Client: The target is a Sel1 repeat family protein from Jiella, possibly a single domain of it: MDIQGFLASVENGGAYVEADLLVDLGMRAALGRDGGVDLVSAHMYFNLADRKGAAGAAVYRQDVAQQMTRAEIVQALKAARHWLSLH

The starting nanobody, numbered sequentially along the chain, is: QVQLQESGGGLVQPGGSLRLSCAASGTNLSLNPMGWYRQAPGKERELVASIPPRNRTMYAESVEGRFTISRDNVKNTLYLQMNSLKPEDTAMYYCRDYKRGSWGQGTQVTVSS

The predicted pose of the binder on its target:
């Protein structure tokens, strides 16, 4: 199930469930659980989680950003804006 | 102010075990997302394990099955149980409080024969 389908299936659970899922996705990306560390995706997911009120998401985002180039951070910010335009 | 103090590091042989502790003051760990990071000489600090407020721990692939993050809400202390230690686990280990963005001072773990 992709993130869009999962989020739709729990919409009555509110933003709380969605924010927790986004933290999980960010952590999987940052920990390399899906075939290697992906800091661009981690940053995007933590940014989205922060916007949805997940505790600690801003700090998760800041921590991964410290390991990223400016270009990677710009890429992650664009990805987050694109995601929000679709949802 | 939030203060985090790591302890429990030391020198251990390959295959050995250590339990790291992170005692917290100025914050309630039971409500905070927390993590353990490590930094080997000449390398970037890397996330090793995370524990959110709810019970959904996650680990780096390199430590999965060997390390366990946990917390004791009565003692306000975060733990990292490290089993089957390998030389590549040698690093300074840091506790991280994601609510306030605090770091501890670190505790050295050295795995060598």
């Amino acid at each position: 199930m992709d993130i869009q389908g999962f989020l739709a299936s729990v919409e009555n659970g509110g933003a709380y469930v969605e924010a927790d899922l986004l933290v999980d996705l960010g952590m999987r990306a940052a920990l390399g659980r899906d075939g290697g560390v992906d800091l661009v995706s981690a940053h995007m997911y933590f940014n989205l989680a922060d916007r949805k009120g997940a505790a600690g998401a801003a700090v998760y985002r800041q921590d991964v950003a410290q390991q990223m180039t400016r270009a990677e951070i710009v890429q992650a910010l664009k990805a987050a804006r694109h995601w929000l335009s679709l949802h | 102010q939030v203060q985090l103090q790591e302890s429990g590091g030391g020198l251990v042989q390959p295959g050995g075990s250590l339990r790291l502790s992170c005692a917290a003051s100025g914050t309630n760990l039971s409500l905070n997302p927390m993590g353990w990071y490590r930094q080997a000489p000449g390398k970037e600090r890397e996330l090793v394990a995370s524990i959110p407020p709810r019970n959904r721990t996650m680990y780096a692939e390199s430590v999965e099955g060997r390390f366990t993050i946990s917390r004791d809400n009565v003692k306000n202390t975060l733990y990292l149980q490290m089993n089957s230690l390998k030389p590549e686990d040698t690093a300074m280990y840091y506790c991280r409080d994601y609510k306030r963005g605090s770091w501890g001072q670190g505790t050295q773990v050295t795995v060598s024969s």

Consultant: Every structure and binding outcome here is computed, not measured.

Client: What does the replacement M58D in the binder's CDR2 do?

Consultant: It underperforms the starting design in silico. M58 lies against the target's D24, M27 and R28, whereas the aspartate design has no reliable pose. Shortening the side chain and putting a negative charge near D24 probably both work against it.

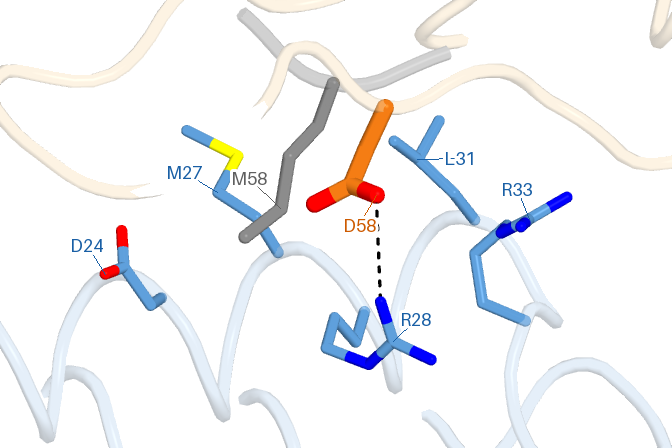
M58D is shown near the target's D24, M27 and R28, with the old side chain gray, the new one orange and target residues blue. These views use one predicted model apiece and draw its polar contacts as dashes; some don't hold up in repeat predictions, and the text doesn't count them.

Client: What about S50R, also in CDR2?

Consultant: This design underperforms in silico. The small serine rests against the target's M27, and with arginine the model cannot place the binder confidently. There may be too little room for a long side chain.

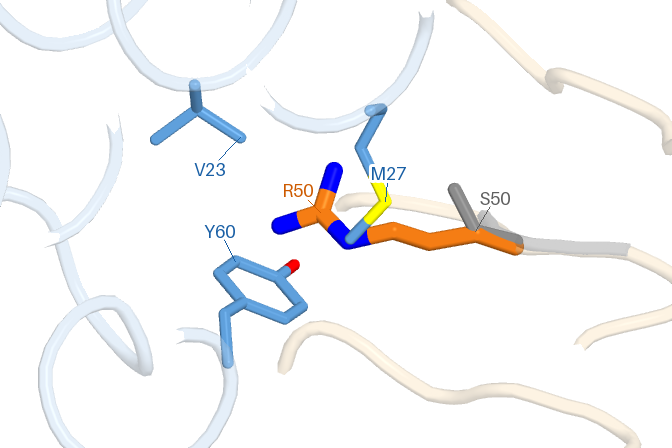
S50R is laid onto the earlier design's pose, with the target's V23, M27 and Y60.

Client: And R56I, in the same loop?

Consultant: In silico, it underperforms the running best, still the starting design. R56 only grazes the target's D24, and the isoleucine design settles into no dependable pose. Even at a distance, a positive charge may help beside that acidic residue.

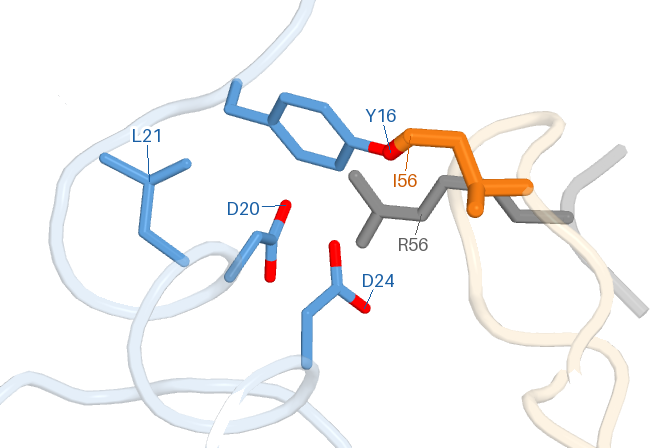
R56I is shown with the target's Y16, D20, L21 and D24.

Client: How does R96K in CDR3 fare?

Consultant: It underperforms in silico. R96 forms a salt bridge with the target's D63, while the lysine design's placement is uncertain. Lysine keeps the charge, so arginine's reach and its flat, hydrogen-bonding guanidinium group may be what matters.

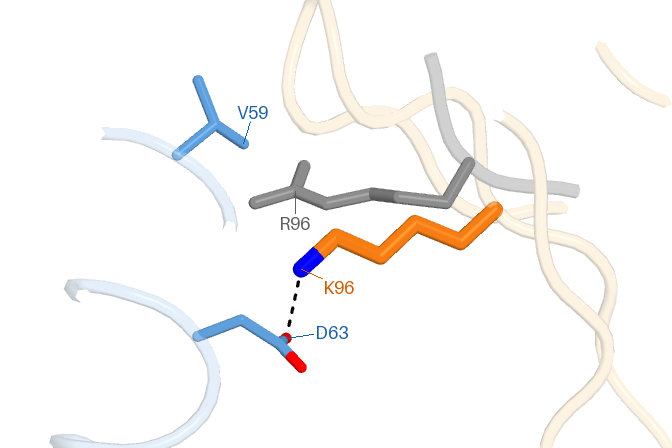
R96K is shown with the target's V59 and D63.

Client: What happens with P33A in CDR1?

Consultant: The design underperforms in silico. Proline brushes the target's A55, G56 and Y60, and alanine yields no trustworthy pose. A smaller side chain plausibly offers even less to a surface that proline only just reaches.

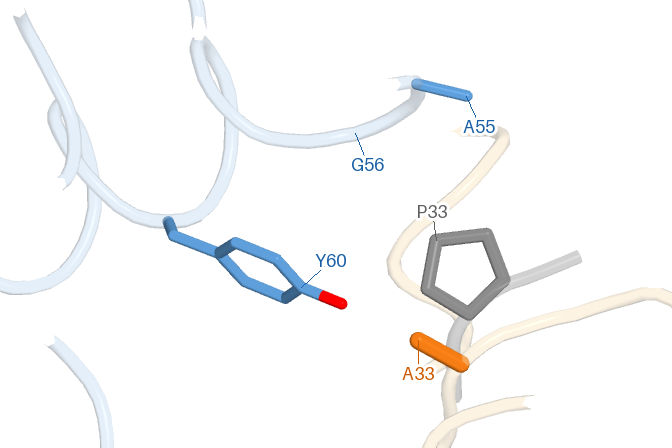
P33A is shown with the target's A55, G56 and Y60.

Client: And P52S, in CDR2?

Consultant: It outperforms the starting design in silico and becomes the running best. Neither proline nor serine holds a steady contact with the target here, so contacts don't explain the gain. Removing proline's ring might let the loop settle differently.

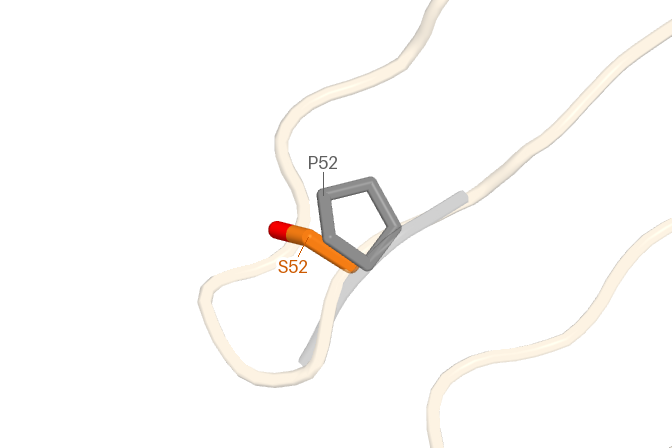
P52S is shown with no target residue close enough to draw.

Client: With S52 in place, what does P33W do?

Consultant: It underperforms in silico. In the running best, P33 sits against the target's A55; with tryptophan, no clear binding pose emerges. Since alanine also falls short, the site may take a limited range of sizes, with the rigid indole too bulky.

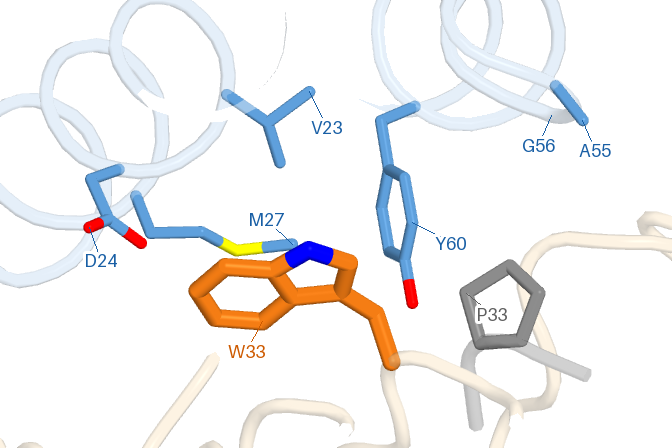
P33W is shown with the target's V23, D24, M27, A55, G56 and Y60.

Client: What about Y98W in CDR3?

Consultant: This one outperforms the running best in silico and is carried forward. Tyrosine lies against the target's V59 and Y60. Tryptophan keeps those contacts, reaches M27 and hydrogen-bonds to D63. Elsewhere, the binder's P33 gains contact with Y60, while its L47 loses M27. The indole seems suited to a nonpolar patch with an acidic edge, offering both a broad face and an NH donor.

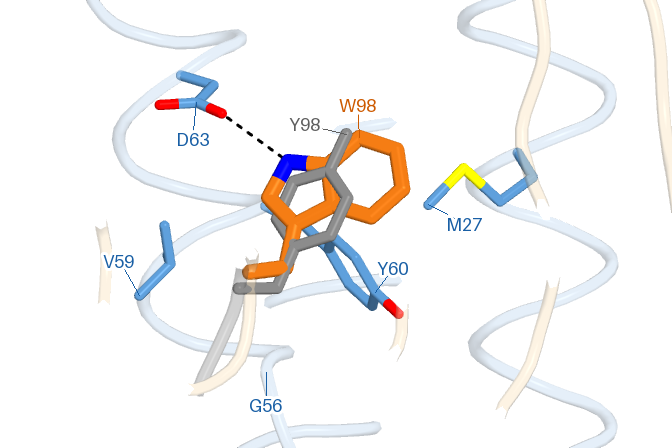
Y98W is shown with the target's M27, G56, V59, Y60 and D63.

Client: How does R56Y compare?

Consultant: It underperforms in silico by a wide margin. In the running best, R56 now forms a salt bridge with the target's D24. Tyrosine has no charge to sustain that pairing, and the design cannot be placed with confidence.

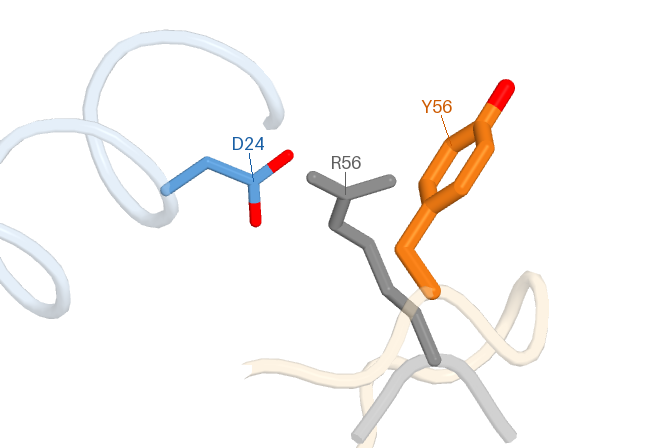
R56Y is shown with the target's D24.

Client: And R56L?

Consultant: It also underperforms heavily in silico. Leucine cannot make arginine's salt bridge to the target's D24, and the pose is again unreliable. Branched and aromatic replacements alike fall short, which points to the missing charge.

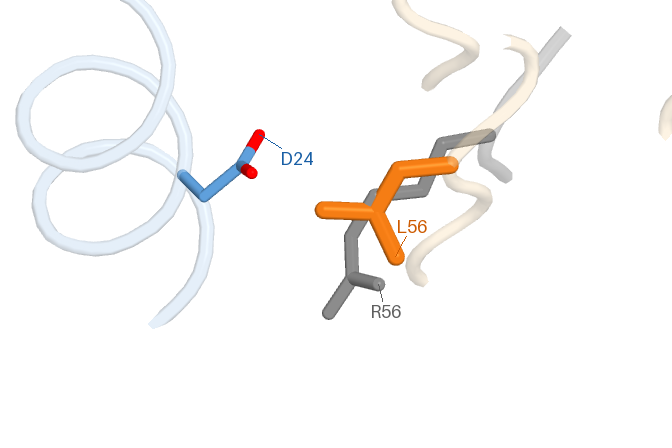
R56L is shown with the target's D24.

Client: What does G101A do in CDR3?

Consultant: It outperforms in silico, giving a new running best. Glycine hardly reaches the target's V59, whereas alanine's methyl group nestles against it. That probably fills a small nonpolar gap, and alanine may also steady the backbone.

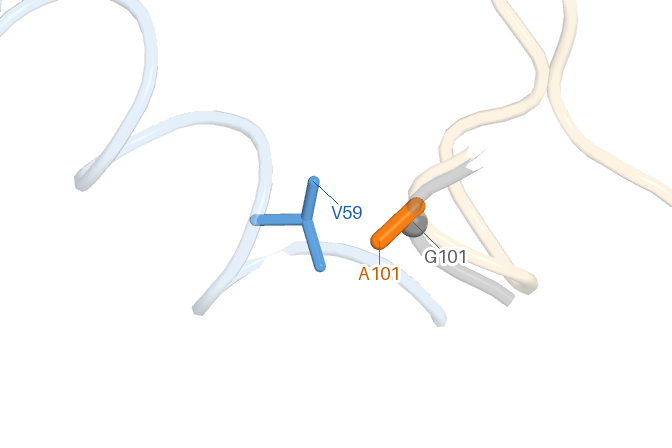
G101A is shown with the target's V59.

Client: What comes of S50I?

Consultant: In silico, the design underperforms badly. Serine lightly touches the target's M27 and L31, and isoleucine leaves no convincing pose. Those neighbors are hydrophobic, but together with the arginine result this suggests that space matters more here than matching their chemistry.

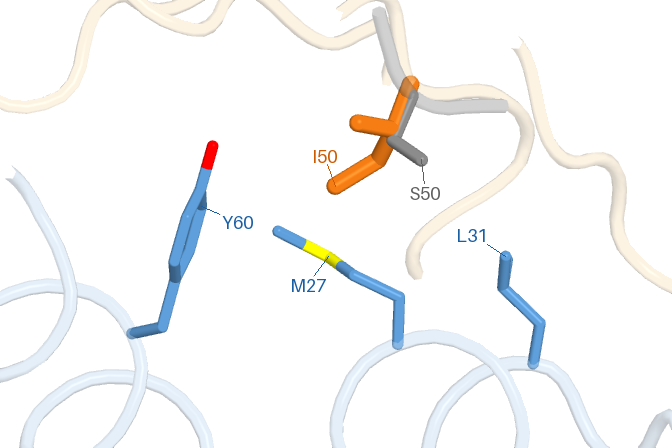
S50I is shown with the target's M27, L31 and Y60.

Client: And Y59V, in the binder's CDR2?

Consultant: It outperforms the running best in silico and takes its place. Tyrosine and valine both hydrogen-bond to the target's R33 through their backbone, so that bond doesn't need the ring. The binder's E61 also gains a backbone-to-backbone hydrogen bond with the target's L31. Valine may let this stretch of chain lie more snugly against the target.

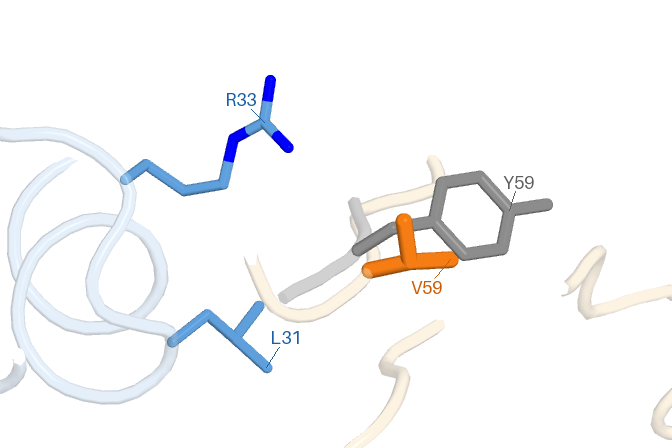
Y59V is shown with the target's L31 and R33.

Client: How about M58H next door?

Consultant: It underperforms sharply in silico. Methionine lies across the target's D24, M27, R28 and L31. Histidine touches them all and adds a hydrogen bond to D24, while the binder's R56 gains packing against D24, so the contacts don't explain the drop. As with aspartate, a polar group may be a poor substitute for methionine's flexible, nonpolar chain.

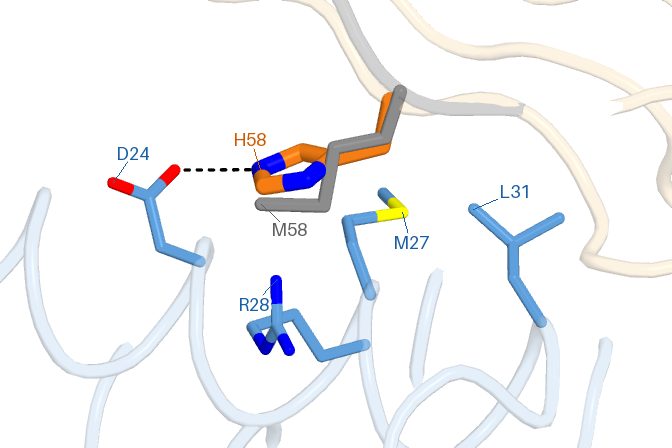
M58H is shown with the target's D24, M27, R28 and L31.

Client: What does P53S do in that loop?

Consultant: It performs about level with the running best in silico and is not carried forward. Neither residue makes a lasting contact with the target, which fits a position that tolerates the change.

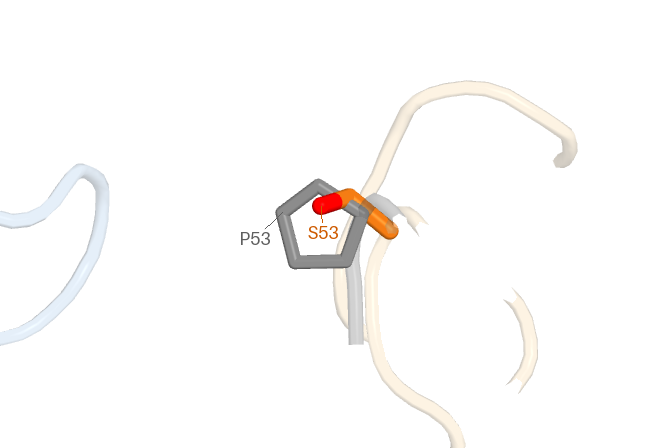
P53S is shown with no target residue close enough to draw.

Client: How does R96K fare on the current running best?

Consultant: It underperforms in silico, this time by a large margin. Arginine still pairs with the target's D63, and lysine again leaves the pose in doubt. Seeing this in both backgrounds strengthens the inference that charge alone is not enough.

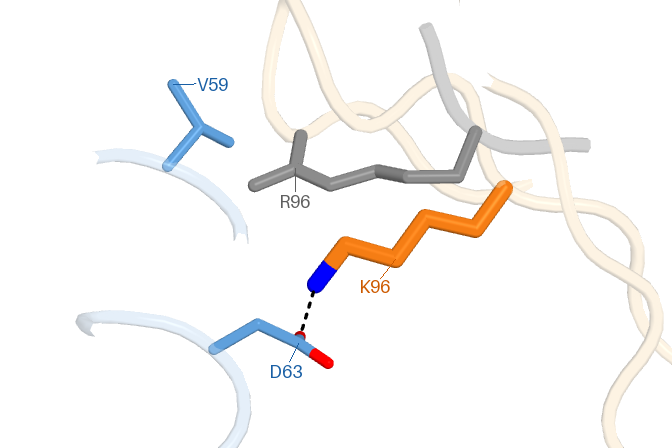
R96K is shown with the target's V59 and D63.

Client: And P33L in CDR1?

Consultant: It outperforms in silico and becomes the running best. Proline touches the target's Y60, and leucine covers G56 as well. Around it, the binder's L47 gains packing on Y60, S50 hydrogen-bonds to Y60, and S52 meets the target's M27. In exchange, the binder's Y37 loses its hydrogen bond to D63, M58 loses L31, and W98 loses M27. Leucine may supply the reach alanine lacks without tryptophan's bulk, though the gain could also come from the wider rearrangement.

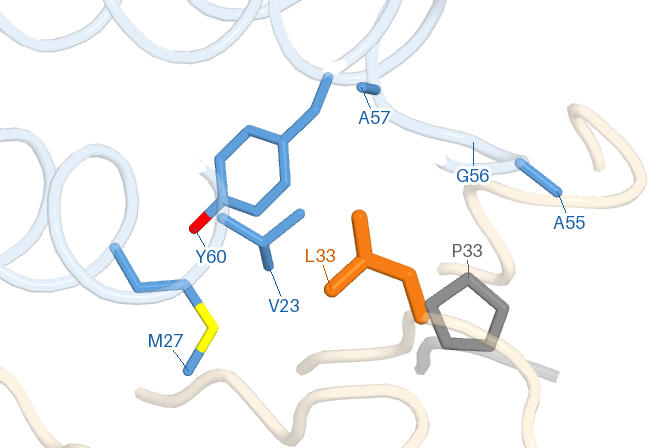
P33L is shown with the target's V23, M27, A55, G56, A57 and Y60.

Client: What about T57P in CDR2?

Consultant: The design strongly underperforms in silico. Neither residue steadily touches the target, but contacts shift elsewhere. The binder's L33 trades the target's G56 for M27, and Y37 packs against and hydrogen-bonds to D63, while L47's packing and S50's hydrogen bond with Y60 disappear. Proline restricts the backbone and lacks an amide hydrogen, so it may distort the stretch carrying the binder's R56 and M58.

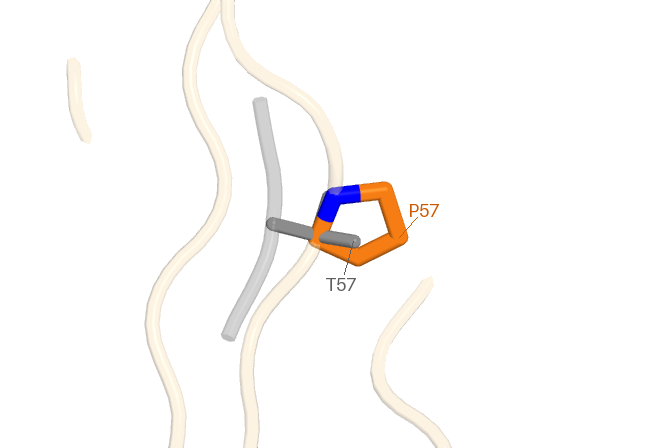
T57P is shown with no target residue close enough to draw.

Client: And R56L, now with L33 present?

Consultant: It underperforms the running best by a long way in silico. Arginine lies against the target's D24 and forms a salt bridge with it; leucine only skims it. The binder's L33 gains M27, Y37 hydrogen-bonds to D63 and M58 regains L31, but L33 loses G56, L47 loses Y60 and S50 loses M27. As with the other replacements here, losing the charge is the likeliest cause.

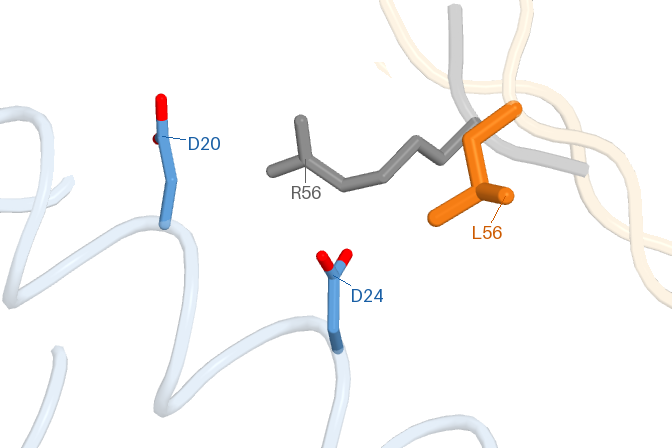
R56L is shown with the target's D20 and D24.

Client: Which design is best overall?

Consultant: The one combining P33L, P52S, Y59V, Y98W and G101A. It far outperforms the starting design in silico, and its interface is predicted with confidence. Its sequence is: QVQLQESGGGLVQPGGSLRLSCAASGTNLSLNLMGWYRQAPGKERELVASISPRNRTMVAESVEGRFTISRDNVKNTLYLQMNSLKPEDTAMYYCRDWKRASWGQGTQVTVSS

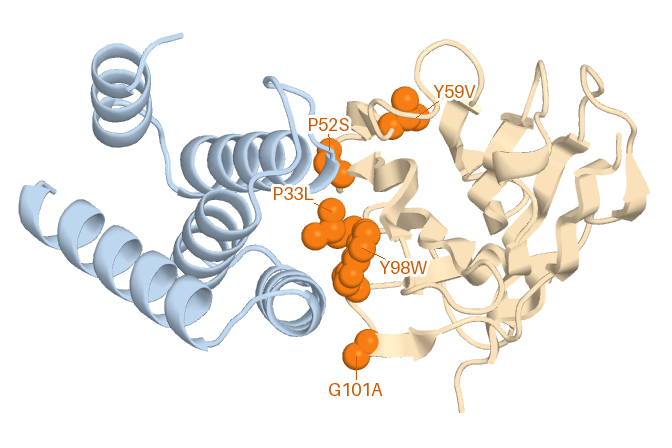
The final complex shows the target in pale blue and the binder in pale orange, with side chains that differ from the start as orange spheres.

Client: What does this target want from a binder?

Consultant: The predictions favor nonpolar packing on its helices, flanked by charge pairs. The target's acidic D20, D24 and D63 pair with the binder's R54, R56 and R96, and the target's R33 pairs with the binder's E64. Arginine is preferred over every alternative tried at binder positions 56 and 96. R54 and E64 are untested, as is the binder's R45, which hydrogen-bonds to the target's Q66 and Q67.

On the patch around the target's G56, V59 and Y60, the favored binder residues are a medium-sized leucine at 33, a tryptophan at 98 that also bonds to D63, and a small alanine at 101. Near the target's M27, the predictions favor flexible methionine at binder position 58, small serine at 50 and serine over proline at 52. At binder position 59 the backbone makes the bond to R33, and valine is preferred to tyrosine.

The changes to avoid in the binder, going by these predictions, are uncharged residues at 56, lysine at 96, bulk at 50, aspartate or histidine at 58, alanine or tryptophan at 33, and proline at 57.